# Tuning a minibinder against a HIT domain protein

The starting design is a helical minibinder of 66 residues. Its first two helices and the loop between them rest on a loop-rich surface of the target, a HIT domain-containing protein from Candidatus Saccharibacteria bacterium.

Target sequence: MQQPSIFTRIINGEIPCHKIYEDDRVLAFLTTNPVADGHTLVVPKTQVDQIWDLEPNDYDYLWKTAQKIALHLRTVMDVDRVGVVVKGFEVPHTHIHLIPVSIHSGISFDPDPPASAADDDALAAIAERIRL

Starting design: SAREEFKRALGRMLNEVKGNAKLAIKITRDESDFMEKNLKRMGLDLTKEELIELAEEVIAEILAEQ

The two are predicted to dock like this:
Amino acid sequence: MQQPSIFTRIINGEIPCHKIYEDDRVLAFLTTNPVADGHTLVVPKTQVDQIWDLEPNDYDYLWKTAQKIALHLRTVMDVDRVGVVVKGFEVPHTHIHLIPVSIHSGISFDPDPPASAADDDALAAIAERIRL
Amino acid sequence: SAREEFKRALGRMLNEVKGNAKLAIKITRDESDFMEKNLKRMGLDLTKEELIELAEEVIAEILAEQ
Repeated sequence: MQQPSIFTRIINGEIPCHKIYEDDRVLAFLTTNPVADGHTLVVPKTQVDQIWDLEPNDYDYLWKTAQKIALHLRTVMDVDRVGVVVKGFEVPHTHIHLIPVSIHSGISFDPDPPASAADDDALAAIAERIRL
Repeated sequence: SAREEFKRALGRMLNEVKGNAKLAIKITRDESDFMEKNLKRMGLDLTKEELIELAEEVIAEILAEQ
């Protein structure tokens, strides 16, 4: 029996999150350990460890949803680019990192930064700006 | 080191659960196969029980540093 990942617990409402977007198949929310303002995780509701092991239809839907969110992020956060990273060493549940970034920002694309005390009120305000 | 990388990962998890150490340990138990494999790849070969003991140690360190 597969145990719920921390992301499944967030999807089920057991752990709160700063939600950006949700439908029947995908949840997107701000990470509590951002490398940049608006650093968003796009997560399929099906619990599969690696993105490459998703069923093809789930894989396609995830990336289509990520594109929609990234286009929105670029506009709302008024940034030059939205970086995309898939790494997966921390949580055994597929997630796409969307990282708003402008030229010369100095942002590292290592999506697993040192733990930070992200201000919960600041995250809530950013989520309110972005929420679809 | 493997221990330092594990501590960084647990620190991020603690932020996600708002410092709830009990929940962090429960999640560590639920994801222990995954974490054991990651640590082993970094050269730290632990039993599940040793992994949980290490997690408890490391979480206590993180909380003491705050």

From binder helix 1, Arg12 reaches toward target Asn33 and Glu90, while Glu16 lies against target Ile6. Binder Lys18, in the loop, pairs with target Asp120. Helix 2 runs past target Ile15, Arg9 and Ile6 to the target loop spanning Phe89 to Pro92. All structures and binding effects here are computed predictions, not measurements.

## p.Asp30Gly

Problem: With the starting design as the running best, what happens when binder Asp30, in helix 2, becomes glycine?

Solution: The mutant is predicted to bind more weakly. Aspartate touches target Gln3 and forms a salt bridge with target Arg9. Glycine has no side chain for either job and may loosen the helix. No reliable pose emerges.

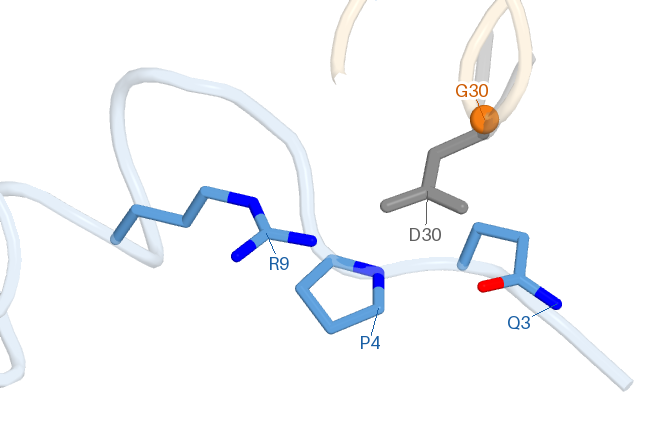
Position 30 in p.Asp30Gly, with the old residue gray, the new one orange, and target Gln3, Pro4 and Arg9 blue. These views use one predicted model apiece and draw its polar contacts as dashes; only those that persist from model to model count as bonds in the text.

## p.Arg12Glu

Problem: How does reversing the charge of binder Arg12, in helix 1, affect binding?

Solution: Binding is less likely, by the model. Arginine pairs with target Glu90 and hydrogen-bonds to the backbone of target Asp112 and Pro113. The mutant cannot be placed with confidence, but repulsion from this acidic patch is a plausible cause.

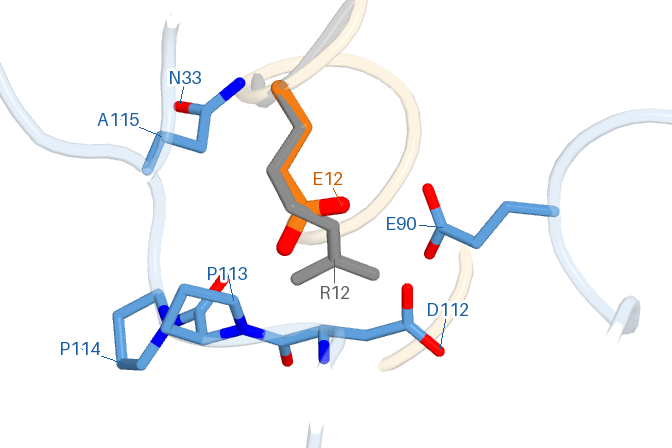
The p.Arg12Glu mutant laid onto the earlier pose, near target Asn33, Glu90 and Asp112.

## p.Phe34Ile

Problem: What follows when isoleucine replaces binder Phe34 in helix 2?

Solution: This is a predicted loss. The ring lies against target Phe89, Glu90, Val91 and Pro92, a stretch that the shorter, branched isoleucine probably cannot cover. Where the mutant sits is uncertain.

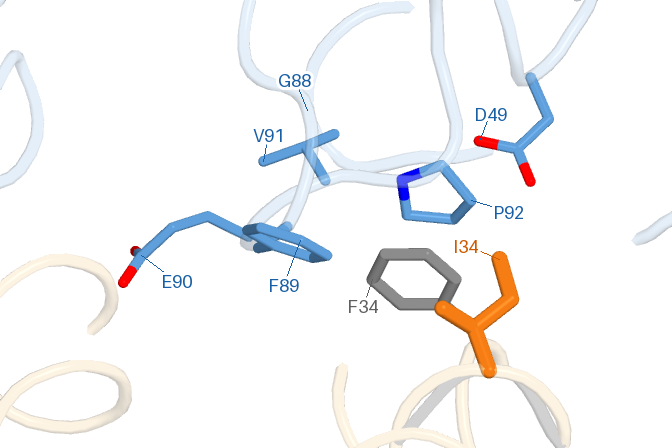
The p.Phe34Ile mutant laid onto the earlier pose, beside target Gly88 to Pro92.

## p.Glu16Ser

Problem: What does serine do in place of binder Glu16, in helix 1?

Solution: Predicted binding is about the same, and the mutation is not kept. Glutamate touches target Ile6 and Ile10 and hydrogen-bonds to target Thr32. The mutant adopts a different pose, with serine bonding to target Glu14, so it says little about the original site.

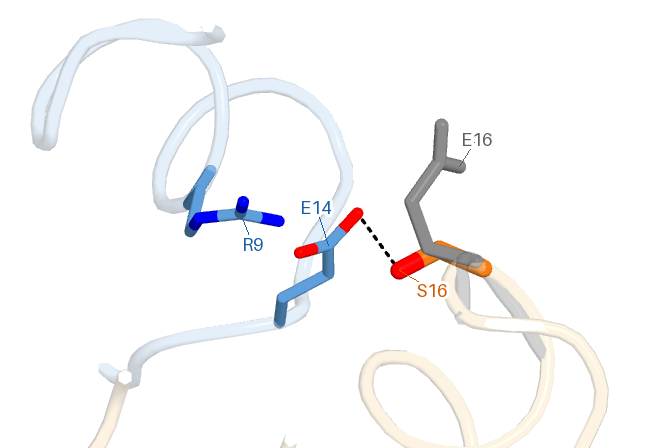
The p.Glu16Ser site near target Arg9 and Glu14, with the old binder laid onto the new pose.

## p.Glu16Met

Problem: What if binder Glu16 becomes methionine?

Solution: The modelled interaction gets stronger, making this the running best. Methionine keeps the contact with target Ile6 but gives up those with Ile10 and Thr32. An uncharged, oily side chain probably suits the neighboring isoleucine better than a carboxylate, which is costly to pull from water.

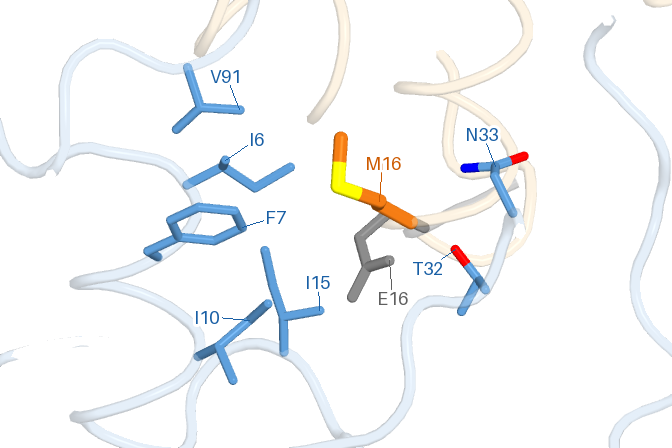
The p.Glu16Met site with target Ile6, Phe7, Ile10 and Thr32.

## p.Arg12Phe

Problem: How does the design fare with phenylalanine replacing binder Arg12?

Solution: The mutation is predicted to impair binding. The ring touches target Asn33 but cannot reproduce arginine's salt bridge or side-chain hydrogen bonds. Elsewhere, binder Asn15 releases target Ser116 and binder Lys18 releases target Asp120. New packing of binder Met16 against target Phe7 apparently does not compensate.

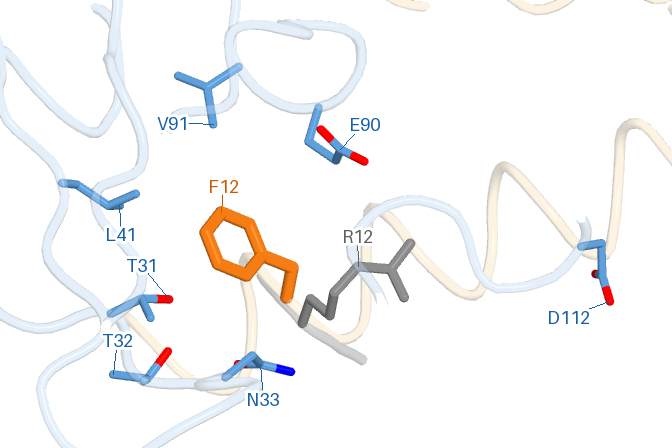
The p.Arg12Phe site with target Asn33, Glu90 and Asp112.

## p.Asn15Tyr/p.Glu31Gln

Problem: What is the joint effect of tyrosine at binder position 15, in helix 1, and glutamine at 31, in helix 2?

Solution: The pair gives a predicted loss. Tyrosine leans on target Thr32, abandoning asparagine's hydrogen bonds to target Asn33 and Ser116. Glutamine stays against target Pro92 and bonds to the target's Ile6 backbone. Binder Val17 now touches target Ile15, but binder Arg12 loses target Asp112 and a hydrogen bond to Asn33. Neither mutation can be blamed alone.

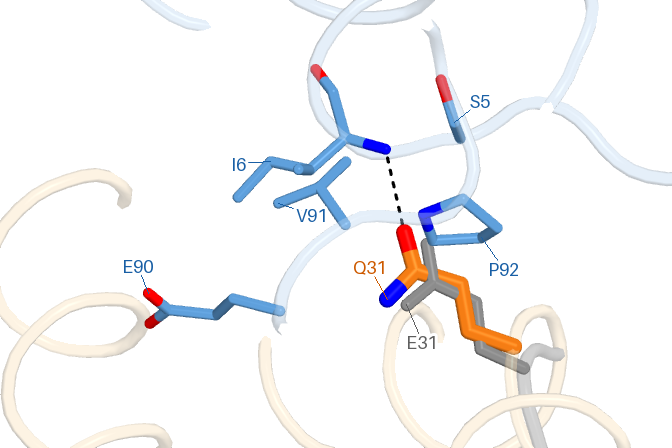
The p.Glu31Gln site with target Ser5, Ile6 and Pro92.

## p.Arg12Glu alongside Met16

Problem: What does glutamate at binder position 12 do now that Met16 is present?

Solution: This mutant is far less likely to bind, by the model. It has no trustworthy pose. As before, replacing the partner of target Glu90 with another acid probably turns attraction into repulsion.

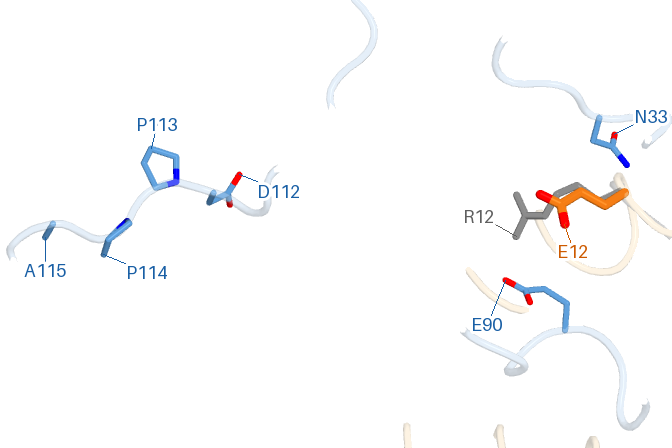
The p.Arg12Glu site with target Glu90, Asp112 and Pro113.

## p.Lys18Arg/p.Glu36Val

Problem: What happens with arginine at binder loop position 18 and valine at 36, in helix 2?

Solution: The mutant is predicted to bind more tightly, and both mutations enter the running best. Arginine preserves lysine's salt bridge to target Asp120, while also resting on target Pro16 and hydrogen-bonding to its backbone. Position 36 has no lasting target contact before or after. The new contacts are arginine's, but the two contributions are not separated.

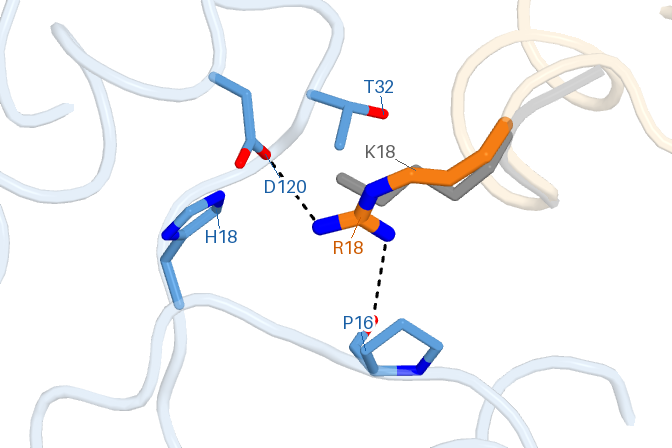
The p.Lys18Arg site with target Pro16, His18 and Asp120.

## p.Arg8Pro

Problem: How does proline in place of binder Arg8, in helix 1, affect the design?

Solution: The predicted loss is large. Arginine only grazes target Ala115, so that contact hardly explains why the mutant finds no convincing pose. Proline lacks the backbone amide hydrogen that a helix uses, and probably distorts the helix carrying binder Arg12.

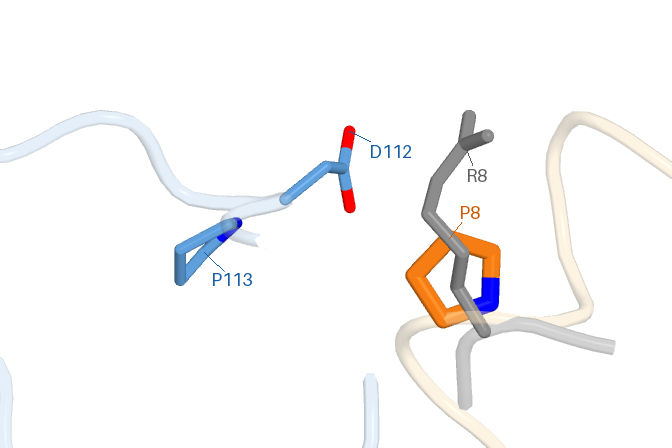
The p.Arg8Pro site with target Asp112 and Pro113.

## p.Leu23Gly

Problem: What follows when binder Leu23, early in helix 2, becomes glycine?

Solution: The modelled interaction gets much weaker. Leucine makes a hydrophobic contact with target Ile15, whereas the mutant's placement is unresolved. Both the missing side chain and glycine's tendency to destabilize helices could contribute.

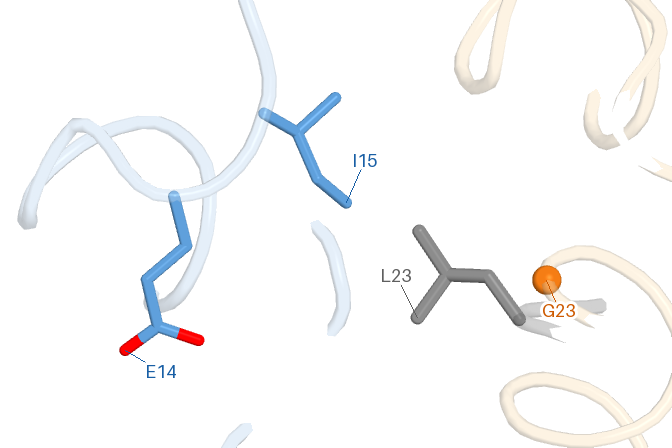
The p.Leu23Gly site with target Glu14 and Ile15.

## p.Arg18Thr

Problem: What does threonine do in place of Arg18 in the binder's loop?

Solution: It is predicted to impair binding. Arginine engages target Pro16 and Asp120, while threonine holds on to neither, presumably being too short and lacking the charge. Since binder Val36 is unchanged, position 18 appears to matter in its own right.

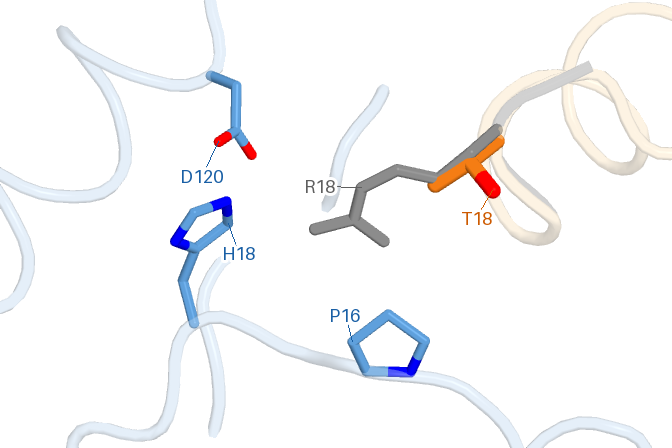
The p.Arg18Thr site with target Pro16, His18 and Asp120.

## p.Met35Lys

Problem: How does the design fare when binder Met35, in helix 2, becomes lysine?

Solution: This is a predicted gain, and the mutant becomes the running best. Methionine makes no consistent target contact, but lysine hydrogen-bonds to the backbone of target Glu90. Its positive charge may also suit that acidic neighborhood. Meanwhile, binder Asn15 loses its packing against target Asn33.

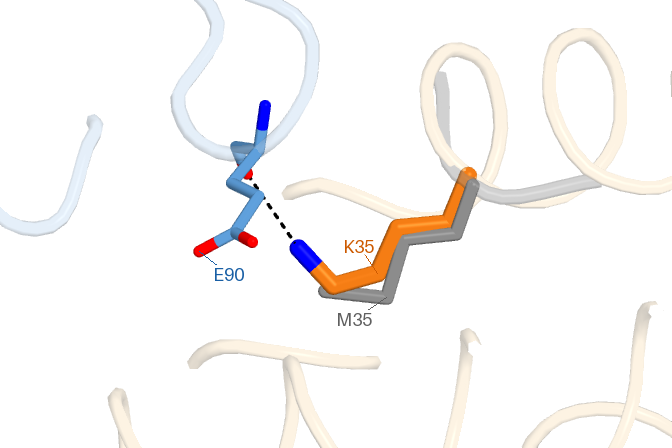
The p.Met35Lys site with target Glu90.

## p.Gly11Arg/p.Glu31Gln

Problem: What results from arginine at binder position 11, in helix 1, together with glutamine at 31?

Solution: The mutant is predicted to bind more weakly. Arginine settles against target Ala115, which glycine only brushes. Glutamine retains target Pro92 but loses the bond that glutamate makes to the target's Ile6 backbone in the running best. Binder Lys35 also releases target Glu90. Both mutants carrying Gln31 fare worse, though neither isolates it.

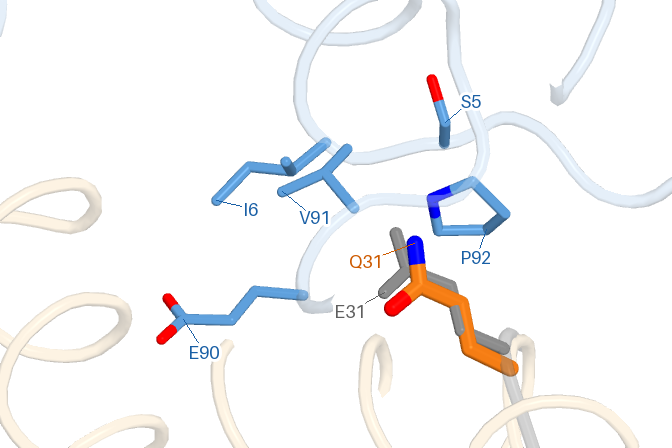
The p.Glu31Gln site with target Ile6, Glu90 and Pro92.

## p.Ala9Asn/p.Arg12Asn

Problem: What if binder Ala9 and Arg12, a turn apart in helix 1, both become asparagine?

Solution: The modelled interaction gets weaker. Position 9 still touches target Glu90. Binder Asn12 keeps target Asn33, but makes a hydrogen bond to Glu90 in place of the salt bridge and no longer reaches target Asp112, Pro113 or Ala115. The links from binder Arg18 to target Asp120 and binder Lys35 to target Glu90 also vanish. Lost reach and charge are plausible causes, though Asn9 may contribute.

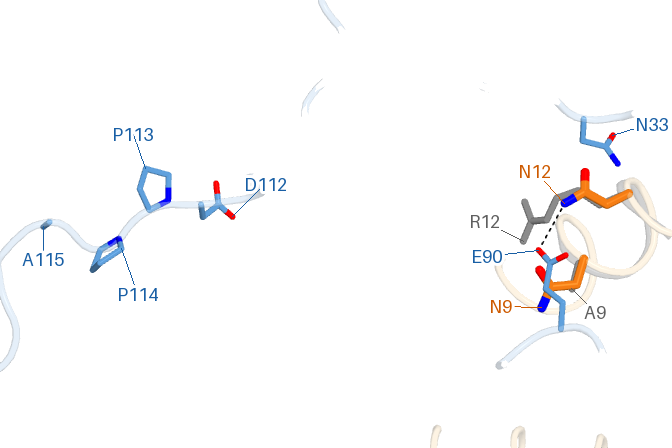
The p.Ala9Asn/p.Arg12Asn sites with target Asn33, Glu90 and Asp112.

## p.Lys26Arg

Problem: What is the effect of exchanging binder Lys26, in helix 2, for arginine?

Solution: Predicted binding is essentially unchanged, so lysine stays. Either residue puts a positive charge near target Arg9. Arginine adds a salt bridge to target Glu14, while binder Lys35 loses its bond to target Glu90, and these changes may offset each other.

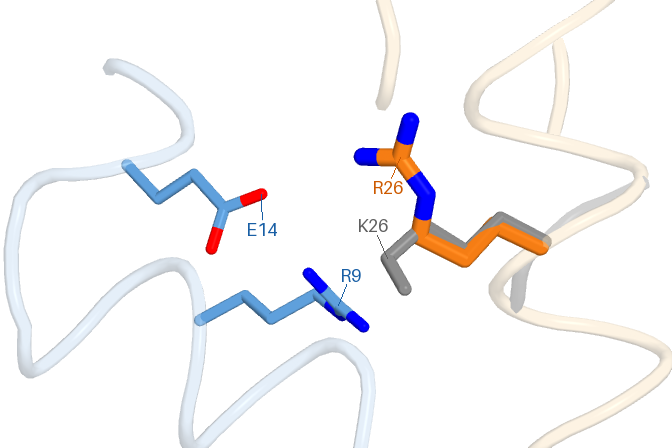
The p.Lys26Arg site with target Arg9 and Glu14.

## p.Ala9Met/p.Asp30Phe

Problem: What happens with methionine at binder position 9 and phenylalanine at 30?

Solution: Binding is much less likely, by the model. Alanine sits against target Glu90, and aspartate touches target Gln3 and pairs with target Arg9. Bulky, nonpolar replacements may crowd these polar sites, and phenylalanine cannot form the salt bridge. With two mutations and no dependable pose, the cause remains open.

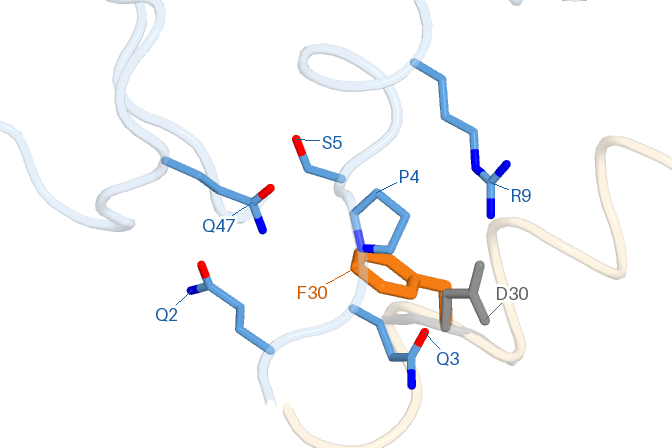
The p.Asp30Phe site, with the mutant laid onto the earlier pose near target Gln3, Pro4 and Arg9.

## p.Arg8Thr/p.Arg12Tyr

Problem: How does the design fare with threonine at binder position 8 and tyrosine at 12?

Solution: It is predicted to bind far more weakly. Threonine loses a glancing contact with target Ala115, and tyrosine retains only packing against target Asn33. Binder Arg18 parts from target Asp120, as does binder Lys35 from target Glu90. The result fits a need for Arg12's polar network, although both mutations remove a positive charge and either may contribute.

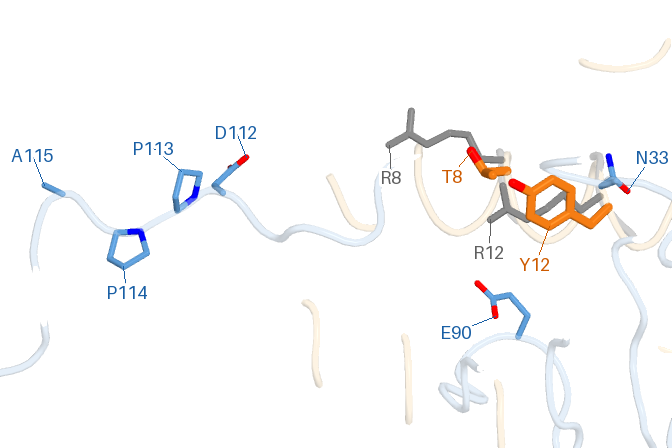
The p.Arg8Thr/p.Arg12Tyr sites with target Asn33, Glu90 and Ala115.

## p.Phe34Tyr

Problem: What follows when binder Phe34 acquires a hydroxyl group, becoming tyrosine?

Solution: The result is a predicted loss. Tyrosine hydrogen-bonds to the backbone of target Gly88 and Phe89 and still touches Phe89 and Pro92, but no longer Glu90 or Val91. Binder Lys35 also loses its bond to target Glu90. Accommodating the hydroxyl may cost more in packing than the new bonds repay.

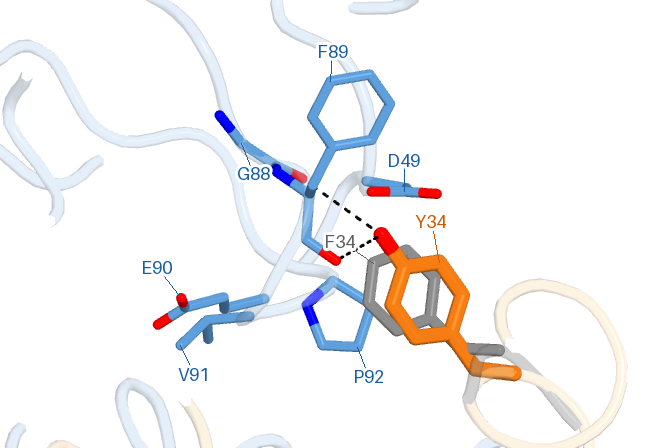
The p.Phe34Tyr site with target Asp49 and Gly88 to Pro92.

## The final design

The overall best carries p.Glu16Met/p.Lys18Arg/p.Met35Lys/p.Glu36Val. By the model, it is far more likely to bind than the starting design, and its interface is predicted with confidence.

Final sequence: SAREEFKRALGRMLNMVRGNAKLAIKITRDESDFKVKNLKRMGLDLTKEELIELAEEVIAEILAEQ

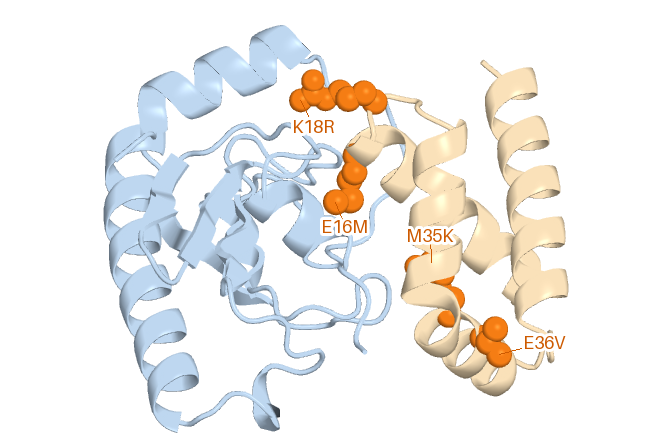
The final complex, with the target pale blue, the binder pale orange, and side chains that differ from the start as orange spheres.

## What this target wants from a binder

The predictions favor long, positive side chains facing the target's acidic loops. Binder Arg12 links target Asn33, Glu90, Asp112 and Pro113, and every mutant replacing it fares worse. Binder Arg18 spans target Pro16 and Asp120, while binder Lys35 reaches the backbone of target Glu90, though that bond is easily lost.

They also favor well-fitted hydrophobic residues: binder Met16 on target Ile6, binder Leu23 on target Ile15, and binder Phe34 across target Phe89 to Pro92. Binder Asp30 supplies a negative partner for target Arg9. Keeping binder Glu31 looks prudent, on evidence from double mutants only, and the separate value of binder Val36 is unknown.

In the binder, the predictions argue against acidic or aromatic residues at 12, threonine at 18, and isoleucine or tyrosine at 34. They also disfavor proline or glycine at the helical sites tested. Extra hydrogen bonds do not ensure a predicted gain when existing packing is lost along the way.